Side-chain changes in a minibinder against bacterial riboflavin synthase

The binder covered a surface of bacterial riboflavin synthase made up of a helix with exposed hydrophobic side chains, the strands and loops beside it, and part of the C-terminal tail. It was a minibinder of 66 residues arranged in three helices. All structures and outcomes described here were computed, and none came from a measurement.

Target sequence: MFTGLVEGVGRVGRITPQGPDAVLIIAPPWELGETVLGESIAVNGACLTVSKLTPQGFAVDVSAETLSRTNLGRLRTGGSVNLERSLRLGERLGGHLVTGHVDCVGSLLRIQPQGASYGLEVGLPSEHLRFVVGKGSICLDGISLTVNQVGSGSFGVNIIPHTWQATALHLAKQGDSVNIETDLIGKYVARLLNRDEDAPGASRGLSSEDLRRMGY

Starting binder sequence: MKFSEFPEKSQERLLRYIRYYDPDGRDKEKLRFILEAAAELEEIKRTGDLKALYELFERIDEAARR

Predicted complex (target, then binder):
């Protein structure tokens, strides 16, 4: 479980194919001695498990499905990623609840400076857009954001200067792929009111088994 | 905890989701359950009790199947 409050930007040191899967070595912005083998770290909002500690960083095993369903399959050595370590017992929950289960890959349709802030327009498949609500929360590459407008096939967010500078967003370009996780609370409200069955191909949302796999 | 005691952003967000999915307020029993679950979630956010969070989501899942 995560909050979408990015702790820092990591750098991809190595990508080693293992059949259809891959191993990523990521250099974190924090002291590596704080990283625990087997802990969960969100990498661009995708929950991954630390499989090895090396002097160059932590290793994560990435399944073929995760590579295909996230922007992690497009990473290159030297690339930058947003990092957040999983919540620990007794920590205050900032941001919103983020599972680290990426729902889809969206695209940055537009990046527009707006004074000191940045406006982003993000395109995504229509079956996920039904969970995107104006003034609701959304997780974009692991970053908790407030939805401004919802359009046909897209939504807008505003990025304050701190978030722009403290995340990999300052490196983003028009056309880039971004990982999207829609708000868990919105999904549960929709499901409880029997609205999650209205969209073709709608995600089922979180199960107790999904939570158990995330270490809860 | 009562809904009026939530942080203002939590109140606004939850109301936006409720209004989006049930604009007429027609399912009062499910709306009551949602508000009670949200109150429990606000307490869990303060305490960081991840076991209680897991148990809450299991109850939400069970209620959604009814």
């Amino acid at each position: 479980m995560f909050t979408g409050l990015v702790e820092g930007v990591g750098r991809v040191g190595r990508i080693t194919p293992q059949g259809p899967d891959a191993v990523l070595i990521i250099a974190p912005p924090w002291e590596l001695g704080e990283t625990v083998l087997g802990e969960s770290i969100a990498v661009n909002g995708a929950c991954l498990t630390v499989s090895k500690l090396t002097p160059q960083g932590f290793a994560v095993d990435v399944s073929a499905e995760t590579l295909s369903r996230t922007n992690l399959g497009r990473l290159r050595t030297g690339g930058s990623v947003n990092l957040e370590r999983s919540l620990r017992l007794g920590e205050r929950l900032g941001g919103h609840l983020v599972t680290g289960h990426v729902d889809c890959v969206g695209s940055l349709l537009r990046i527009q400076p707006q004074g000191a802030s940045y406006g982003l327009e993000v395109g995504l498949p229509s079956e996920h857009l039904r969970f995107v609500v104006g003034k609701g929360s959304i997780c974009l590459d692991g970053i908790s954001l407030t939805v401004n407008q919802v359009g046909s096939g897209s939504f807008g967010v505003n990025i304050i200067p701190h978030t722009w500078q403290a995340t990999a967003l300052h490196l983003a370009k028009q056309g880039d792929s971004v990982n999207i996780e829609t708000d868990l609370i919105g999904k549960y409200v929709a499901r409880l009111l029997n609205r999650d069955e209205d969209a073709p191909g709608a995600s089922r949302g979180l199960s107790s088994e999904d939570l158990r796999r995330m270490g809860y | 905890m009562k809904f009026s005691e939530f942080p203002e952003k939590s109140q606004e967000r939850l109301l936006r989701y409720i209004r989006y999915y049930d604009p007429d307020g027609r399912d009062k029993e499910k709306l009551r359950f949602i508000l009670e679950a949200a109150a429990e979630l606000e307490e869990i956010k303060r305490t960081g009790d991840l076991k209680a969070l897991y148990e809450l989501f299991e109850r939400i899942d069970e209620a959604a199947r009814r």

At the start, binder helix 1 lay across the target's strands and helix, presenting Y17, Y20 and Y21. Helices 2 and 3 added hydrophobic residues such as I34, L41 and F57. Each design was made from the incumbent, meaning the best design so far, and compared with it. Target residues are labelled as such below, and all others belong to the binder.

The first change, Y20->H in helix 1, gave a better predicted binder than the starting design and became the incumbent. Histidine rested against target V133, just as tyrosine had. Elsewhere, K2 and F3 picked up target Y216 and S208, respectively, while L31 left target L193. The smaller ring may have let the binder settle differently, but the contact at position 20 did not itself explain the gain.

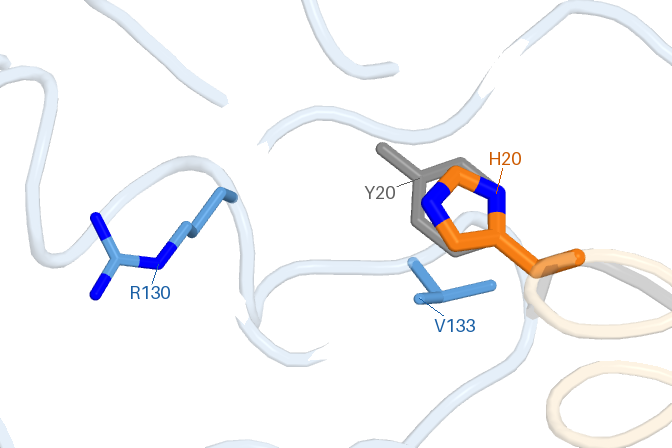
Y20->H near target R130 and V133, with the old binder laid onto the new pose, the old side chain in gray, the new one in orange and target residues in blue. The close-ups each come from a single predicted structure, whose polar contacts are dashed; a bond that most other predictions lack is treated as absent in the text.

With Y17->F, also in helix 1, the design was predicted to bind far more weakly, and tyrosine stayed. Its ring had been nestled among target V133, G136, D183, I185, G186 and V189, and it had made hydrogen bonds to target D183 and the backbone of target S137. The phenylalanine variant could not be placed reliably on the target. Since only a hydroxyl was removed, those hydrogen bonds probably anchored the ring in its largely hydrophobic surroundings.

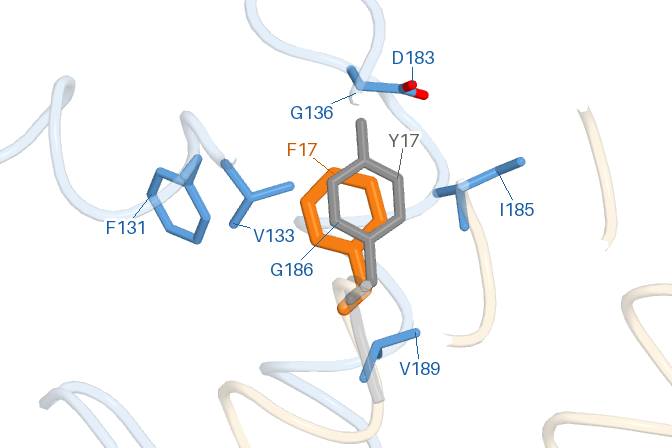
Y17->F among target F131, V133, G136, D183, I185, G186 and V189.

The helix 1 pair L15->K/H20->Y underperformed the incumbent in silico by a wide margin and was dropped. Leucine had lain against target S207, S208 and L211 in the tail, whereas lysine made a hydrogen bond to target S208, which F3 no longer touched. Position 20 remained on target V133. Undoing the earlier histidine gain presumably cost something, and a charge in place of leucine may have cost more, but the lysine was not tested alone.

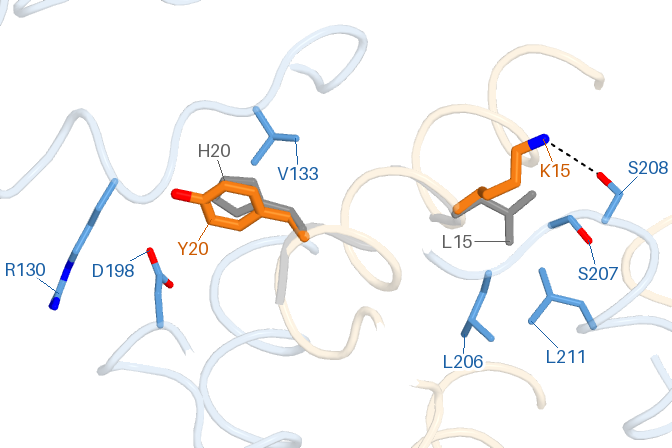
L15->K/H20->Y with target R130, V133, D198, L206, S207, S208 and L211.

Near the end of helix 3, A64->I had a positive predicted effect and was carried forward. In the incumbent, alanine had reached only target R191, while isoleucine also met target Y188 and L192. L15 gained a contact with target L206 as well. The larger side chain probably covered the hydrophobic face of the target helix more fully, enough to outweigh the loss of both the salt bridge from D61 to target R191 and the contact between K30 and target L192.

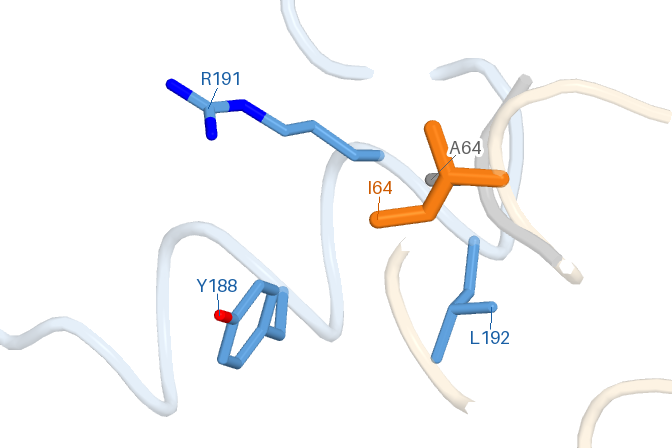
A64->I beside target Y188, R191 and L192.

D22->I, in the loop after helix 1, produced a much poorer predicted binder and was discarded. Aspartate had touched target L193, which might seem a natural partner for isoleucine, yet the variant had no dependable bound arrangement. Aspartate often stabilizes turns at helix ends, where a beta-branched residue fits badly, so the damage may have been to the shape of the binder's own loop.

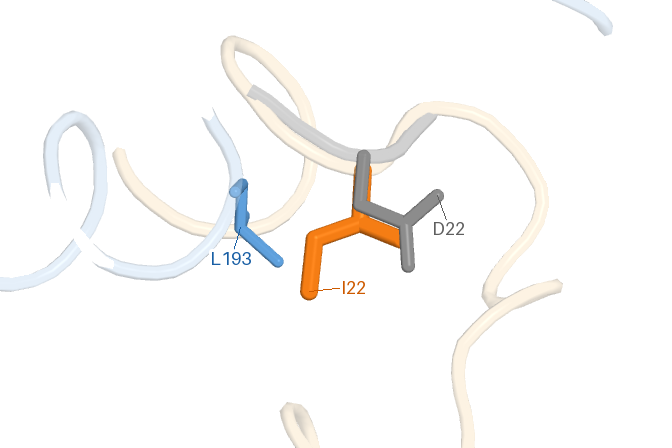
D22->I next to target L193.

The helix 1 change K9->Q left predicted binding about where it was, so the incumbent stood. Lysine had only grazed target T146, and glutamine found no lasting partner. That marginal contact seemed to contribute little.

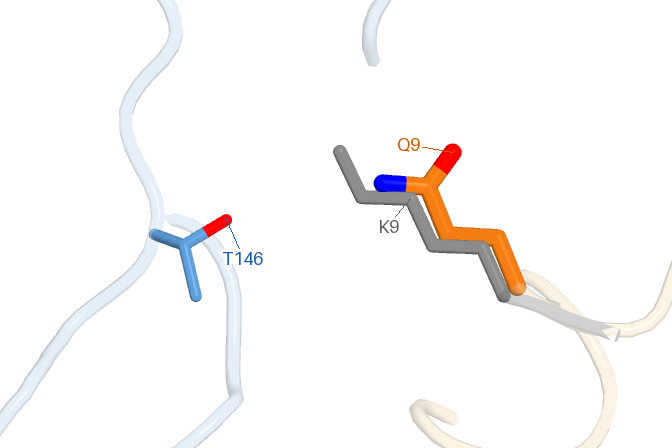
K9->Q with target T146.

A design carrying I18->M in helix 1 outperformed the incumbent in silico and replaced it. Isoleucine had only just reached target V189 and L206, whereas methionine settled against target L211. In the following loop, P23 gained a backbone hydrogen bond with target L206. Methionine is longer, unbranched and more flexible, which probably helped it engage the hydrophobic part of the target's tail.

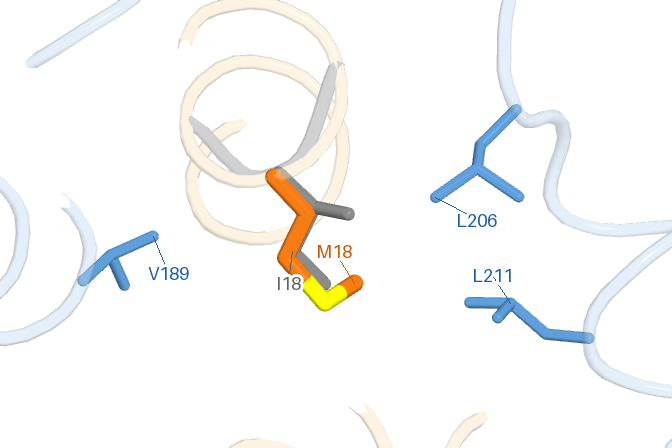
I18->M with target V189, L206 and L211.

In helix 3, E58->D made no appreciable difference to the prediction and was not kept. Although glutamate had touched target S208 in the starting model, it had no persistent contact by this stage, and neither did aspartate. Shortening the side chain while keeping its charge apparently disturbed little.

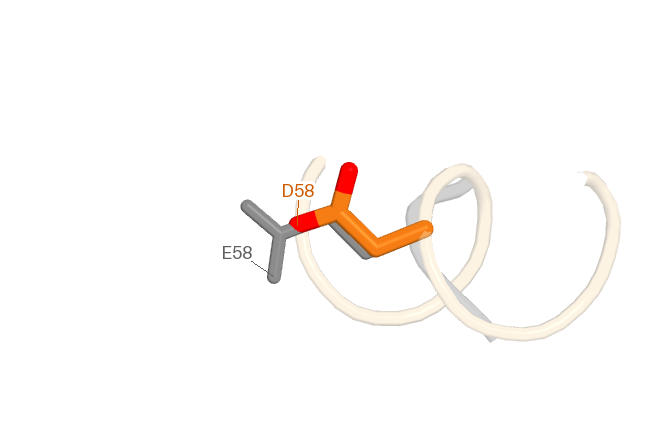
E58->D, with no target residue close enough to draw.

Back in helix 1, H20->K was predicted to bind about as tightly as the incumbent, and histidine remained. Histidine had been lying against target V133 and P200. Lysine instead formed a salt bridge with target D198 and hydrogen bonds to the backbone of target R130 and A199, the latter through its own backbone. Meanwhile, R13 and Y17 both lost their hydrogen bonds to target S137. The new polar contacts may simply have been offset by those given up further along the helix.

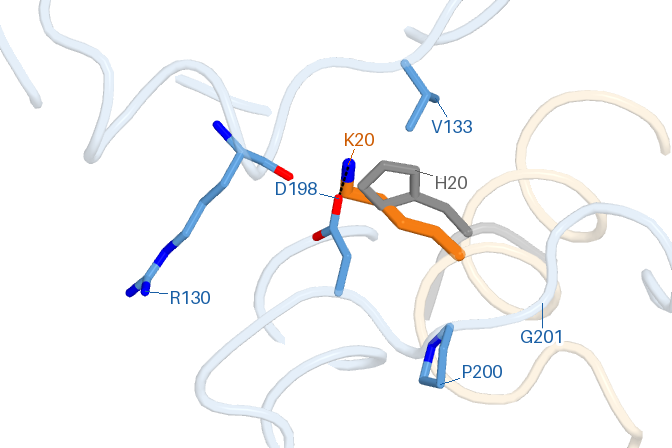
H20->K among target R130, V133, D198, P200 and G201.

For L15->R/Y54->F, in helices 1 and 3, the predicted effect was strongly negative, and neither change was retained. Leucine had contacted target L206 and S207, but arginine held on to nothing. Position 54 went from brushing target M1 to resting on target R212. Other links to the tail also vanished: M18 with target L211, P23 with target L206, and R32 with target Y216. Both designs with a positive charge at position 15 had thus fared badly, suggesting that leucine helped seat the tail, although each included a second change that could share the blame.

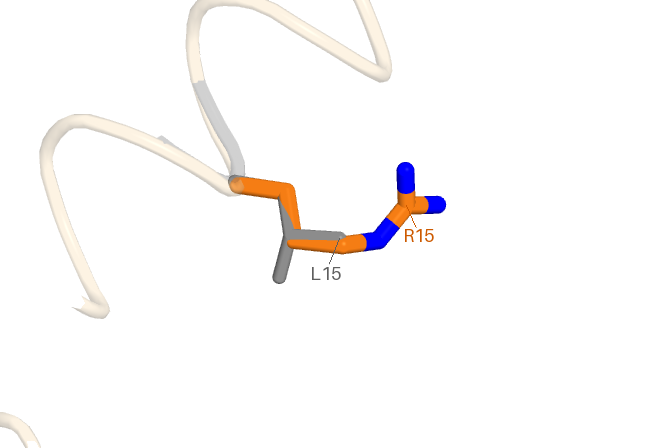
L15->R, with the old binder laid onto the new pose and no target residue near enough to draw.

E12->G/Y21->M, both in helix 1, yielded a far poorer predicted binder, leaving the incumbent in place. E12 had made only glancing contact with target K135. Y21 had been much more involved, lying against target V189, A190 and R195 and hydrogen bonding to the backbone of target R130. The variant gave no trustworthy model of the complex. Losing the aromatic ring was a plausible cause, but glycine also destabilizes helices, and the two effects could not be separated.

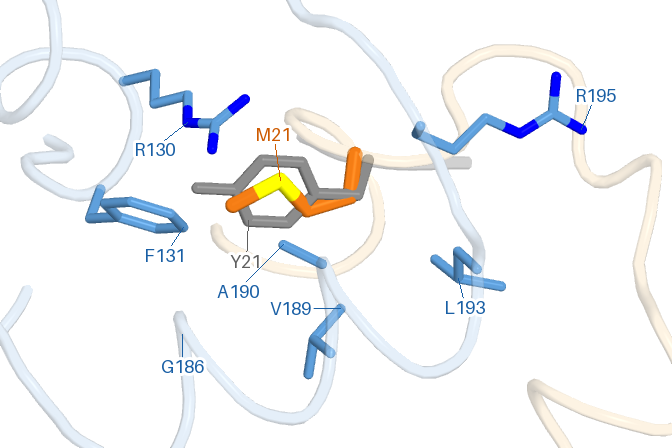
Y21->M with target R130, F131, G186, V189, A190, L193 and R195.

The design with R16->S/I60->L, in helices 1 and 3, was predicted to bind more tightly and became the incumbent. Arginine had leaned on target K135, while serine only skimmed target V133, G134 and K135. At position 60, leucine kept the contact with target Y188 but gave up target L192. Neighbouring D61 now touched and hydrogen bonded to target Y188, and R13 gained packing against target S137, though R32 lost its hydrogen bond to target Y216. Removing a positive charge beside a target lysine may have helped, as may a better fit of helix 3, but neither change could be credited alone.

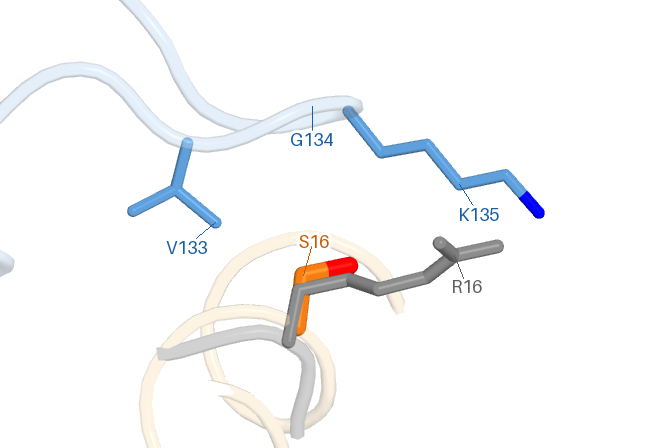
R16->S beside target V133, G134 and K135.

Y21->F in helix 1 came out roughly level with the incumbent in silico and was not adopted. Phenylalanine stayed against target A190 and R195, exchanged target V133 and V189 for target F131, and made a hydrogen bond from its backbone to target R195. The tyrosine's bond to the backbone of target R130 disappeared, but H20 formed one there instead. The hydroxyl therefore looked dispensable here, unlike that of Y17, perhaps because a neighbour could take over its role.

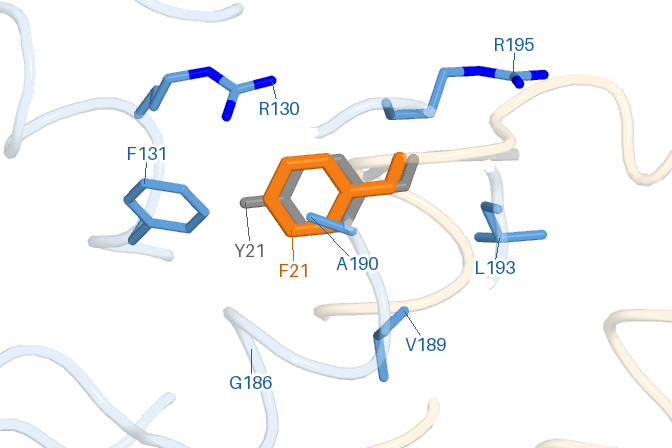
Y21->F, with the old binder laid onto the new pose, among target R130, F131, G186, V189, A190, L193 and R195.

When E58->D was repeated on the newer incumbent, its predicted effect was again neutral, and glutamate stayed. Neither acid engaged the target consistently, in keeping with this helix 3 position lying outside the working interface.

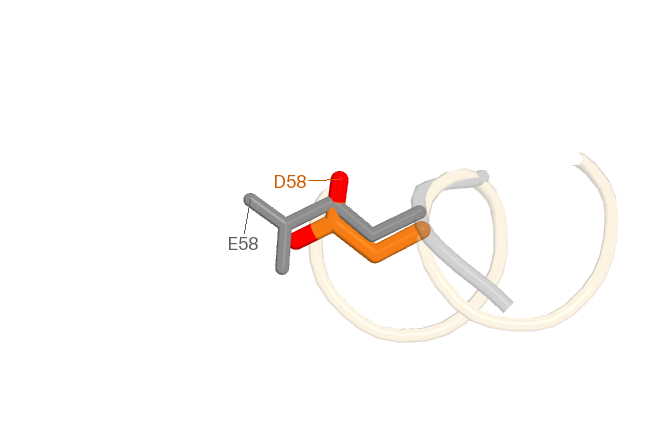
E58->D in the newer background, with no target residue within drawing range.

D24->E, in the loop between helices 1 and 2, gave neither a better nor a poorer predicted binder and was set aside. Aspartate had hydrogen bonded to target S203, whereas glutamate had no stable partner, and R13 also lost its packing against target S137. A hydrogen bond between two loops may have been worth little in competition with water.

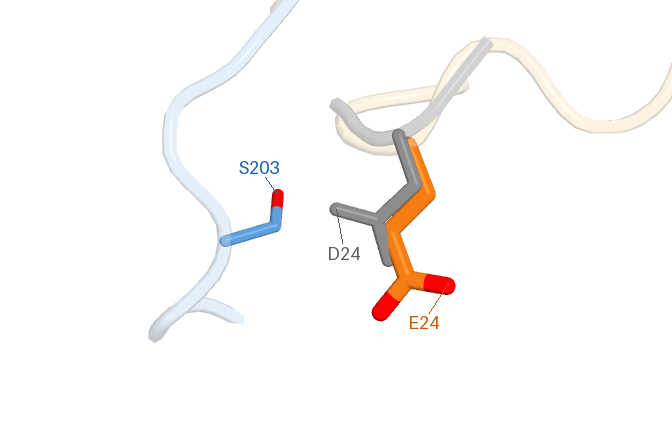
D24->E near target S203.

The best design overall was the one produced by R16->S/I60->L, which also carried Y20->H, A64->I and I18->M. It was predicted to bind far more tightly than the starting design, and its interface was modelled with confidence.

Final binder sequence: MKFSEFPEKSQERLLSYMRHYDPDGRDKEKLRFILEAAAELEEIKRTGDLKALYELFERLDEAIRR

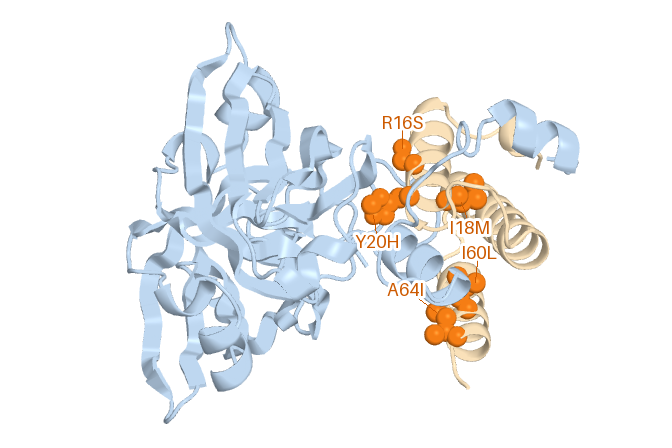
The whole final complex, with the target in pale blue, the binder in pale orange and the side chains that differ from the start as orange spheres.

Taken together, the predictions favored a tyrosine at position 17, with its ring against target V133, I185 and V189 and its hydroxyl available to target D183 and S137. Position 21 accepted either tyrosine or phenylalanine, and at position 20 histidine was preferred to tyrosine, with lysine about equal to histidine. Hydrophobic reach was favored at M18, toward target L211, and at I64, over target Y188 and L192, while leucine appeared to suit position 15 beside the target's tail. S16 and L60 were favored as a pair. I34, L41 and F57 supplied further hydrophobic contact in the model, though they were never varied.

The predictions argued against removing the Y17 hydroxyl or putting isoleucine in place of the loop residue D22. Less certainly, because the evidence came from paired changes, they also disfavored a positive charge at position 15 and the combination of glycine at 12 with loss of the ring at 21. Conservative polar changes at positions 9, 24 and 58 made little predicted difference.